# An antibody Fv against bacterial RNA polymerase subunit sigma-54

The antibody covered a largely helical surface of its target, a bacterial sequence from RNA polymerase subunit sigma-54, where acidic side chains and lysines lay among hydrophobic ones. All structures and binding effects described here came from computation, not experiment.

Target sequence: MQKPVQVTFRNLDRSEAIVDIVEEKASKLEHYFDQIISCHVVIEKPHKHQHKGEHFHVRVDIKVPNTEIVTGRDPEQDTRHVDLHSAINDAFEASTRRLKAHVDRLQGL

Starting Fv, VH and VL: VH: EVQLVESGGGLVQPGGSLRLSCAASGFTFSKYFIHWVRQAPGKGLEWVASIFPKRGSTSYADSVKGRFTISADTSKNTAYLQMNSLRAEDTAVYYCARPDAKLPDDVLAYWGQGTLVTVSS VL: DIQMTQSPSSLSASVGDRVTITCRASQSISNRLAWYQQKPGKAPKLLIYSASSLQSGVPSRFSGSRSGTDFTLTISSLQPEDFATYYCQQSFIFPPSRYTFGQGTKVEIK

A model of the two together, with the target as the first chain:
């Protein structure tokens, strides 16, 4: 990638172990497309209710030439995750699928 | 092609030290976790330590904390396991392994051949 | 820590038999489970990832399934080259723990 992967934590404490996991998953995206400009990952709890369970949301923004590939644009409408590792895995699986589809469109498939 | 080659195993007395090496090739070394996994004779697989070379972050199994140190030299594409205060229960084949770049899961698709460490008086 | 419990510890079967190995997670791990084959003197080889997805180059007689926290590796028709020890591994929590791997199942050909 042309720029370092950015990882943002909103409404939870930063974890360097989580950053390492995210950076490795982002490096796997380069396998599918070698022209990725940047990757920004936002990890958040949308808000905290005293009487509701905690949920995690992960957004992945991938910048490529001429467009962005974004998963998890609306945390209020997405499937909620009570487990952070599952949320990260699901976000990157979705990002990989969309990145592959973008690459297929560039190749006329 | 991805390759991982362990070296540095041997016979050592209890309380002694060894340094294992995991020489890597065929991938961008700094961007992937490197794991050490050991297997005592006739026993199952046990995770020992991990490093993310780009950031230098490490983690250790409770059984080795304070005795083992994992490190990496990105200029040599090599991870190291410094083993101090060795005990008989550290006798094992030591593998290095890494996840597959093509898979979304962090599963260990690439393994070295292993290096034997024997701790015996 | 998530503990993985495999059963049986060993089994004997004939060529052509259907073999089933189970692995139970101590808590929910979604589909984040892998299966490995290890032959004597060799490193483990990845067979299955994401509970049921077959790794490239692995024969189609191998399959994986999930029911809750119970995971199953099936060999539909055992071949002589399938004599090995099989391990499950959770890929749900990082960093791994000493209990990341199941204890193993040794498959012996009668």
């Amino acid at each position: 990638m042309q720029k370092p992967v950015q990882v943002t934590f909103r409404n939870l404490d930063r974890s360097e172990a989580i950053v390492d996991i995210v950076e490795e998953k982002a490096s796997k995206l380069e396998h599918y497309f070698d022209q990725i400009i940047s990757c920004h990952v936002v990890i958040e709890k949308p808000h905290k209710h005293q009487h509701k369970g905690e949920h995690f949301h992960v957004r992945v923004d991938i910048k490529v030439p001429n467009t962005e590939i974004v998963t998890g644009r609306d945390p209020e409408q997405d499937t909620r995750h009570v487990d952070l590792h599952s949320a990260i895995n699901d976000a990157f699986e979705a990002s990989t699928r969309r990145l592959k589809a973008h690459v297929d469109r560039l190749q006329g498939l | 092609e991805v390759q991982l080659v362990e070296s540095g195993g041997g016979l050592v007395q209890p309380g002694g030290s060894l340094r294992l090496s995991c020489a890597a090739s065929g991938f961008t070394f700094s961007k992937y976790f490197i794991h050490w996994v050991r297997q005592a004779p006739g026993k199952g697989l046990e995770w020992v330590a991990s490093i993310f070379p780009k950031r230098g972050s490490t983690s250790y199994a409770d059984s080795v904390k304070g005795r083992f140190t994992i490190s990496a030299d990105t200029s040599k594409n090599t991870a190291y396991l410094q083993m101090n205060s060795l005990r008989a229960e550290d006798t094992a084949v030591y593998y290095c392994a890494r996840p597959d770049a093509k898979l979304p899961d962090d599963v260990l698709a690439y393994w070295g051949q292993g290096t034997l460490v024997t701790v015996s008086s | 820590d998530i503990q993985m419990t495999q059963s049986p510890s060993s089994l004997s079967a004939s060529v052509g038999d259907r073999v089933t190995i189970t692995c139970r997670a101590s808590q929910s791990i979604s589909n984040r489970l892998a299966w490995y084959q290890q032959k004597p003197g060799k490193a483990p080889k990845l067979l299955i990832y994401s509970a049921s997805s077959l790794q490239s180059g692995v024969p189609s007689r191998f399959s994986g399934s999930r029911s809750g926290t119970d995971f199953t590796l099936t060999i539909s028709s055992l071949q002589p080259e399938d004599f090995a020890t099989y391990y499950c591994q959770q890929s749900f929590i990082f960093p791994p723990s000493r209990y990341t791997f199941g204890q193993g199942t040794k498959v012996e050909i009668k």

Numbering runs sequentially along each chain rather than following an antibody scheme. Binder residues are marked VH or VL, and unmarked residues belong to the target. Each step mutated the parent sequence, meaning the best design up to that point.

## The starting contacts of the CDR loops

Step 1 made VH p.Asp106Gly in CDR-H3, where the aspartate formed a salt bridge with Lys28 but also lay near the like charge of Glu24. Predicted affinity fell sharply, and no reliable binding mode emerged. The salt bridge probably outweighed the repulsion, though glycine may also have loosened the loop.

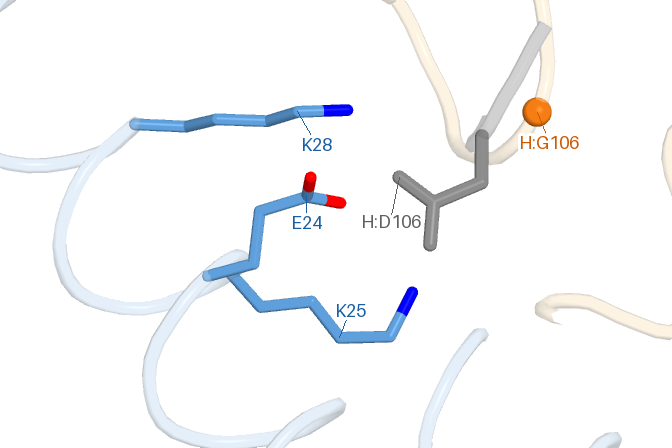
VH p.Asp106Gly beside Glu24, Lys25 and Lys28, with the old side chain gray, the new one orange and target residues blue. Only one of the repeated predictions is pictured each time, with dashes for its possible hydrogen bonds; the description keeps to bonds found in a majority of the models.

In step 2, VH p.Asp100Gln replaced a CDR-H3 residue that only grazed Lys28. The mutation was predicted to be strongly deleterious, leaving the antibody's placement uncertain. So faint a contact did not explain the loss.

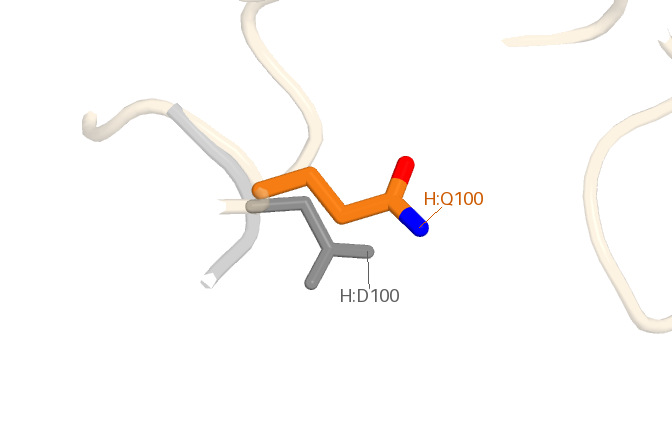
VH p.Asp100Gln in superimposed models, with no target residue near enough to be drawn.

Step 3 introduced VL p.Phe94Lys in CDR-L3, whose phenylalanine rested against Ile21. A large drop in affinity was predicted, with no dependable model of the complex. A flexible, charged lysine was presumably a poor partner for this hydrophobic spot.

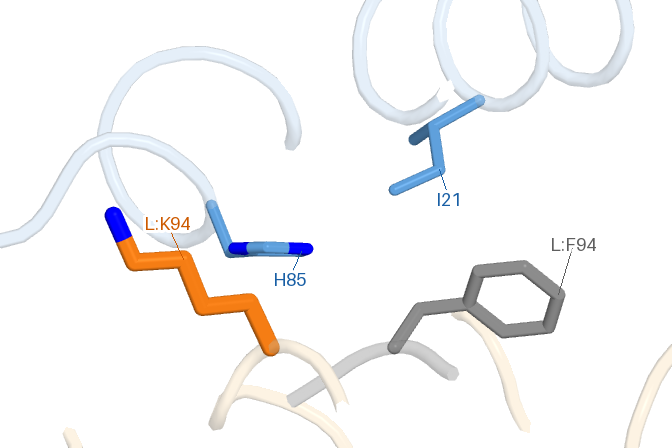
VL p.Phe94Lys with target Ile21 and His85.

The CDR-H2 arginine changed in step 4, VH p.Arg55His, made salt bridges with Glu16 and Asp20 and lay against Val19 and Asp20. Predicted affinity fell steeply, and the complex could not be modelled with confidence. Histidine, shorter and mostly uncharged, probably could not span these acidic residues.

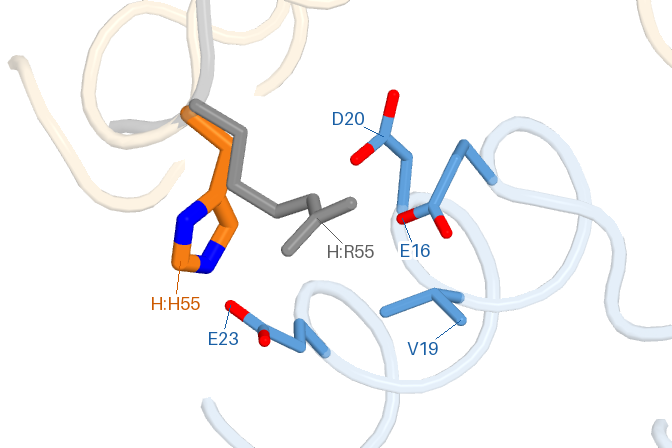
VH p.Arg55His in superimposed models, near Glu16, Val19, Asp20 and Glu23.

Step 5 tested VH p.Phe33Val in CDR-H1. The ring covered Asp20, Ile21 and Glu24, with a backbone hydrogen bond to Glu24. The change was predicted to be highly deleterious, and no clear binding orientation remained. Valine was likely too small to cover the same stretch of helix.

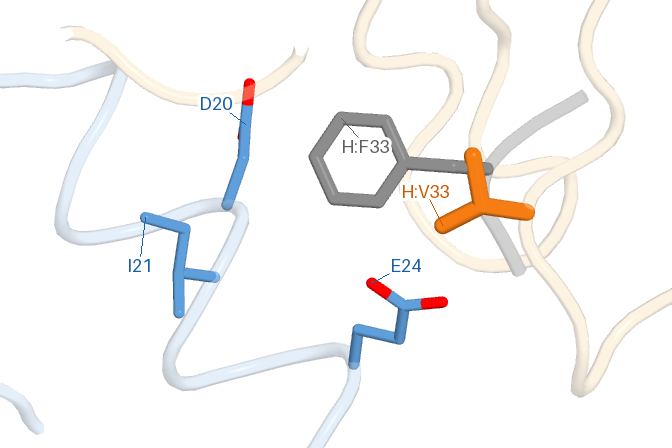
VH p.Phe33Val opposite Asp20, Ile21 and Glu24.

Next door, step 6 made VH p.Tyr32Leu, where tyrosine merely brushed Glu24, Ser27 and Lys28. Predicted affinity rose. Leucine nestled against Glu24 and Lys28, perhaps fitting the hydrocarbon parts of their side chains better than a rigid ring. Elsewhere, VL Phe92 gained contact with His85, while VH Pro104 stopped packing against Glu93 and VL Arg32 lost its salt bridge to Asp90. The variant became the parent sequence.

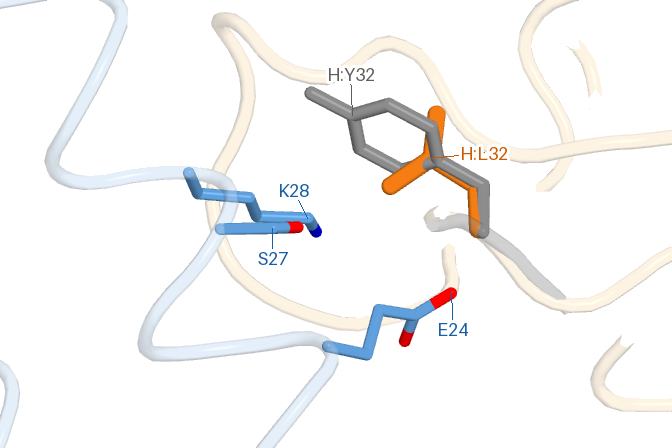
VH p.Tyr32Leu with Glu24, Ser27 and Lys28.

## The VL contacts and the CDR-H3 loop

Step 7 combined VH p.Asp100Gly, VL p.Arg32Tyr and VL p.Phe94Tyr. VH Asp100 skimmed Lys28, VL Arg32 in CDR-L1 touched Asn89 and paired with Glu93, and VL Phe94 lay against Ile21 and His85. Together they were predicted to be strongly deleterious. The antibody was modelled in a different position, with VH Gly100 just reaching Arg14. VL Tyr32 met Arg10, Asn11 and Pro46 and hydrogen-bonded to Glu44, while VL Tyr94 met Arg10 and His40. This step alone could not show which mutation was responsible.

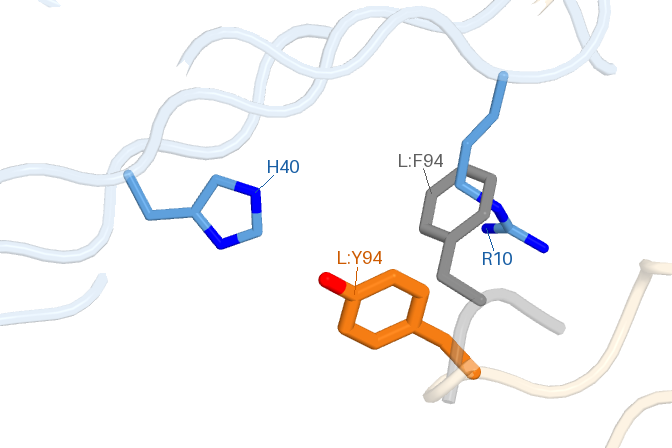
VL p.Phe94Tyr in superimposed models, with target Arg10 and His40.

Step 8 took VL p.Arg32Tyr by itself, replacing the arginine that contacted Asn89 and Glu93. It was predicted to be neutral and was not kept. Tyrosine still lay against Asn89, and a new hydrogen bond to Asp90 may have offset the lost salt bridge.

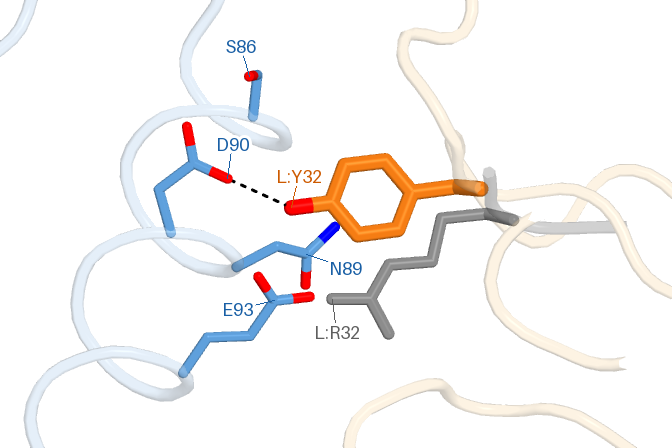
VL p.Arg32Tyr near Ser86, Asn89, Asp90 and Glu93.

Step 9 likewise isolated VL p.Phe94Tyr, adding a hydroxyl to the ring that touched Ile21 and His85. This was predicted to be beneficial, and the parent sequence took it up. Tyrosine packed only against Ile21, and VH Lys102 replaced VH Ala101 against His31. These small shifts did not readily account for the gain.

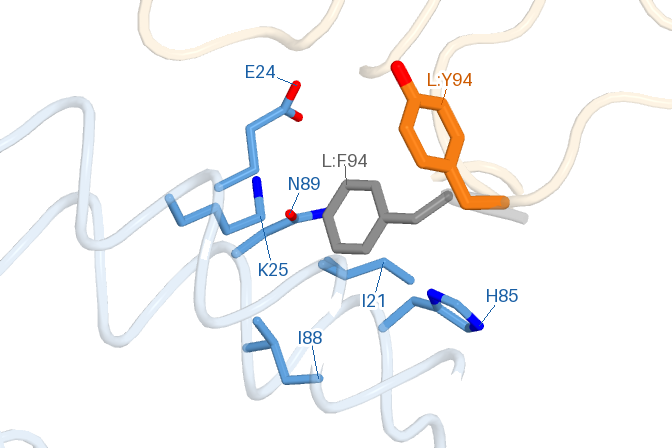
VL p.Phe94Tyr among Ile21, Lys25, His85, Ile88 and Asn89.

In step 10, VL p.Tyr94Ile exchanged the ring resting on Ile21 for a branched aliphatic group. Predicted affinity fell. Isoleucine still met Ile21, and the His31 contact passed back from VH Lys102 to VH Ala101. Hydrophobicity alone was apparently insufficient, and the reach or hydroxyl of tyrosine may have mattered.

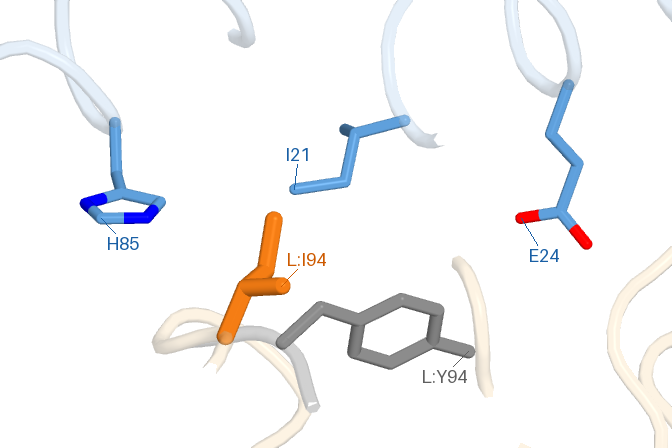
VL p.Tyr94Ile with Ile21, Glu24 and His85.

Step 11 joined VH p.Leu32Tyr, VH p.Asp100Gly and VL p.Arg32Tyr. These replaced, respectively, the leucine against Glu24 and Lys28, the aspartate at the edge of Lys28, and the arginine on Asn89 and Glu93. Predicted affinity dropped heavily, with no trustworthy complex. The set undid the mutation of step 6 and shared VH Gly100 with step 7, so either could have contributed.

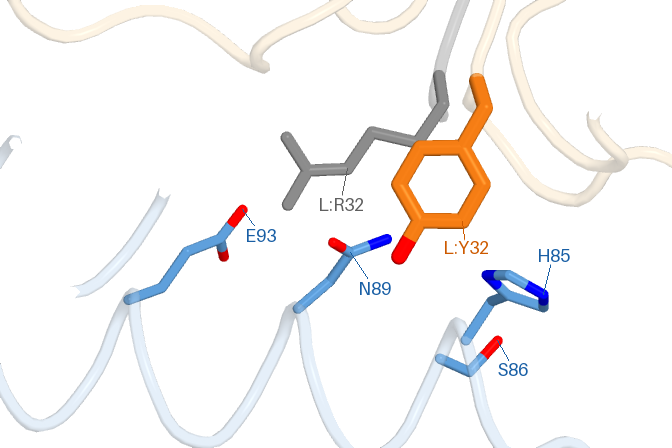
VL p.Arg32Tyr in superimposed models, near His85, Ser86, Asn89 and Glu93.

Step 12 made VH p.Asp100Gly alone, removing the side chain that scarcely reached Lys28. It was predicted to be severely deleterious, again without a settled binding mode. This mutation could therefore have sufficed for the losses in steps 7 and 11. Since glutamine had also fared badly, the aspartate may have helped hold CDR-H3 in shape.

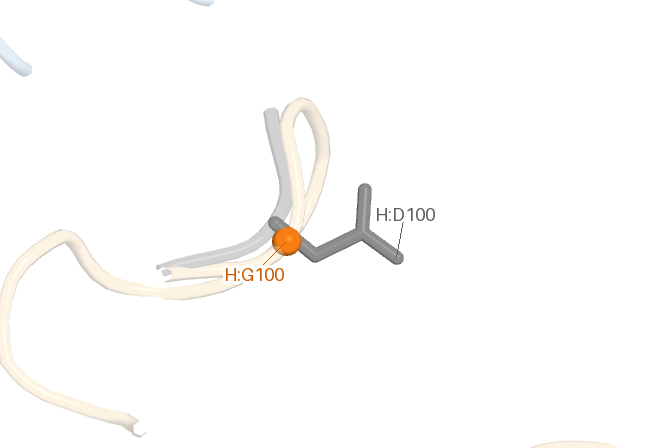
VH p.Asp100Gly in superimposed models, where no target residue lies close enough to appear.

Step 13 brought together VH p.Ala101Arg, VH p.Pro104Val and VL p.Arg32Tyr. VH Ala101 lightly touched Lys28 and His31, VH Pro104 did the same at Lys25 and Lys28, and VL Arg32 engaged Asn89 and Glu93. Predicted affinity rose, and all three entered the parent sequence.

VH Arg101 remained peripheral, whereas VH Val104 packed against Asn89, Phe92 and Glu93 and made a backbone hydrogen bond to Lys25. VL Tyr32 lay along His85, Ser86 and Asn89, and VH Pro99 gained contact with Lys28. Fuller coverage of the helix bearing Asn89 was a plausible cause, but no single mutation could be credited.

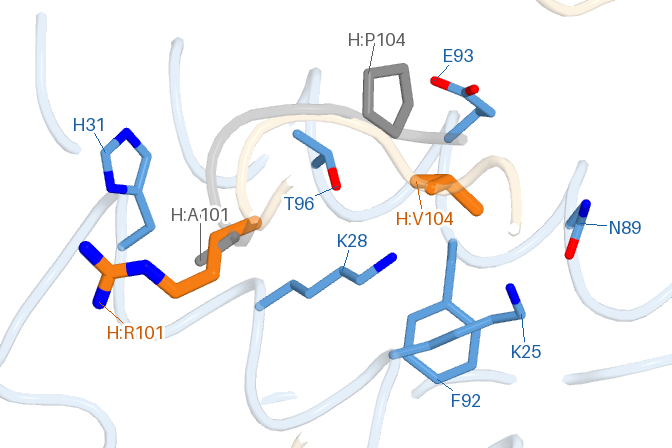
VH p.Pro104Val and VH p.Ala101Arg with Lys25, Lys28, His31, Asn89, Phe92 and Glu93.

## The aromatic residues around Ile21 and Glu24

Step 14 comprised VH p.Lys31Arg, VH p.Phe33Thr and VL p.Tyr94Phe. VH Lys31 paired with Glu30 and met Ser27 through packing and a backbone hydrogen bond, while VH Phe33 covered Asp20, Ile21 and Glu24. VL Tyr94 by now touched Ile18, Ile21, His85 and Ile88 and hydrogen-bonded to Asn89. The combination was predicted to be strongly deleterious.

VH Arg31 kept the salt bridge and packing but lost the hydrogen bond. VH Thr33 hydrogen-bonded to Glu24 without the ring's packing, VL Phe94 retained only Ile21, and VH Arg55 gained a salt bridge to Glu23. Reduced packing around Ile21 fitted steps 5 and 9, although the individual effects could not be separated.

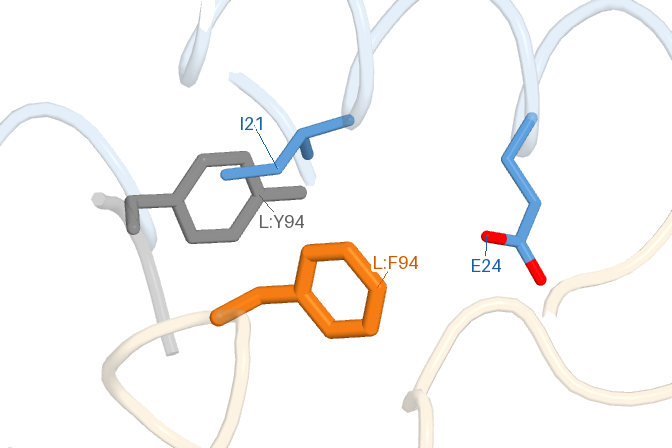
VL p.Tyr94Phe in superimposed models, with Ile21 and Glu24.

In step 15, VL p.Tyr94Ser shortened the side chain that reached from Ile18 and Ile21 across to His85, Ile88 and Asn89. A fall in affinity was predicted. Serine only brushed His85, and VH Pro99 lost its packing against Lys28. A hydroxyl seemed of little use without a ring to position it and fill the space.

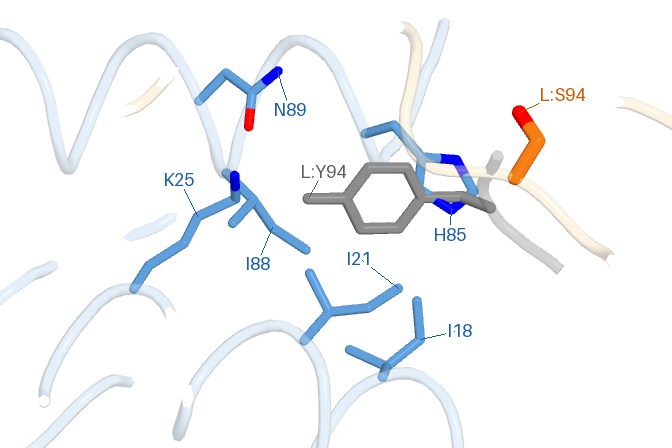
VL p.Tyr94Ser among Ile18, Ile21, His85, Ile88 and Asn89.

Step 16, VH p.Phe52Trp, enlarged the CDR-H2 ring lying on Asp20, Glu23 and Glu24. Predicted affinity fell a long way, and no convincing complex formed in the model. The bulkier indole may not have fitted against the helix.

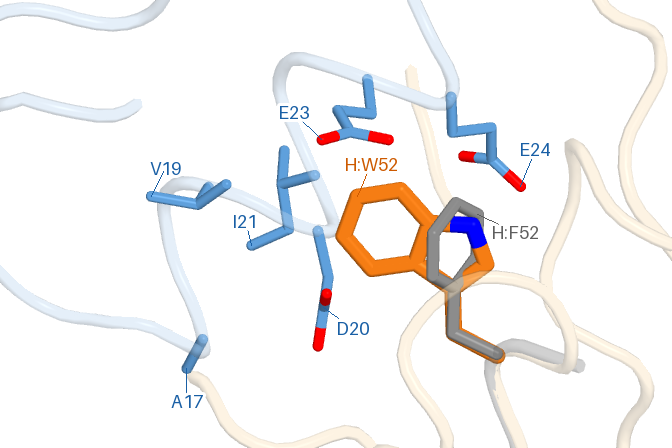
VH p.Phe52Trp in superimposed models, facing Asp20, Ile21, Glu23 and Glu24.

Step 17 made VH p.Phe52Asn, VH p.Val104Ser and VL p.Tyr32Phe. VH Phe52 covered Asp20, Glu23 and Glu24; VH Val104 met Lys25, Asn89, Phe92 and Glu93; and VL Tyr32 lay on His85, Ser86 and Asn89. The set was predicted to be highly deleterious and left the binding geometry unresolved. Replacing hydrophobic VH side chains with small polar ones probably cost packing, but none of these mutations was tried alone.

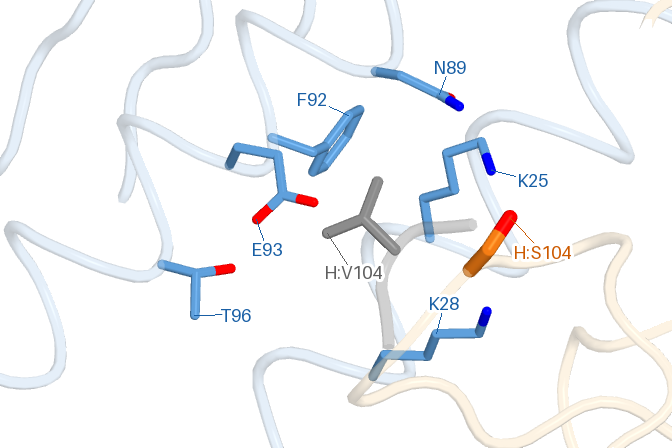
VH p.Val104Ser in superimposed models, near Lys25, Asn89, Phe92 and Glu93.

## The interface as a whole

The best design was that of step 13, carrying VH p.Tyr32Leu, p.Ala101Arg and p.Pro104Val with VL p.Arg32Tyr and p.Phe94Tyr. Its interface was modelled with confidence, and its predicted binding was far better than that of the starting Fv.

Final Fv, VH and VL: VH: EVQLVESGGGLVQPGGSLRLSCAASGFTFSKLFIHWVRQAPGKGLEWVASIFPKRGSTSYADSVKGRFTISADTSKNTAYLQMNSLRAEDTAVYYCARPDRKLVDDVLAYWGQGTLVTVSS VL: DIQMTQSPSSLSASVGDRVTITCRASQSISNYLAWYQQKPGKAPKLLIYSASSLQSGVPSRFSGSRSGTDFTLTISSLQPEDFATYYCQQSFIYPPSRYTFGQGTKVEIK

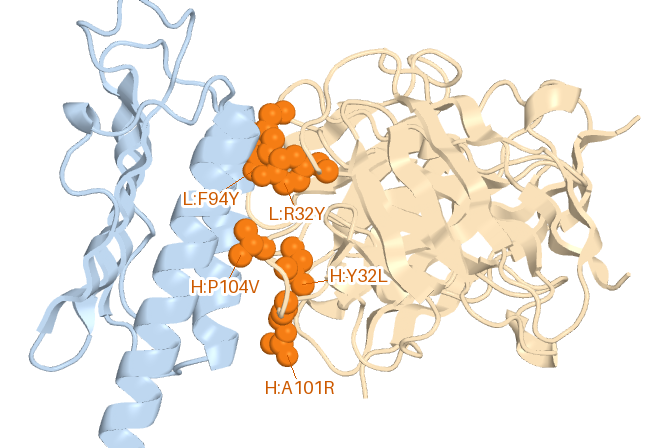
The whole final complex, with the target pale blue, the binder pale orange and side chains that differ from the start as orange spheres.

The predictions favored hydrophobic cover over the helix from Asp20 to Lys28, with phenylalanine at VH 33 and 52 and leucine at VH 32. At VL 94 they preferred tyrosine, which spanned Ile21 and Ile88, over phenylalanine, isoleucine, serine or lysine. VH Val104 and VL Tyr32 covered the surface around Asn89, but were favored only as a group with VH Arg101.

Around this packing, the models favored complementary charges: VH Arg55 against Glu16 and Asp20, and VH Asp106 against Lys28 or, in the best design, Lys25. VH Lys31 and Lys54 also paired with Glu30 and Glu23, though neither was tested alone. The predictions argued against shrinking VH Phe33, enlarging VH Phe52, giving up the charge at VH 55 or 106, and replacing VH Asp100, which appeared important despite hardly meeting the target.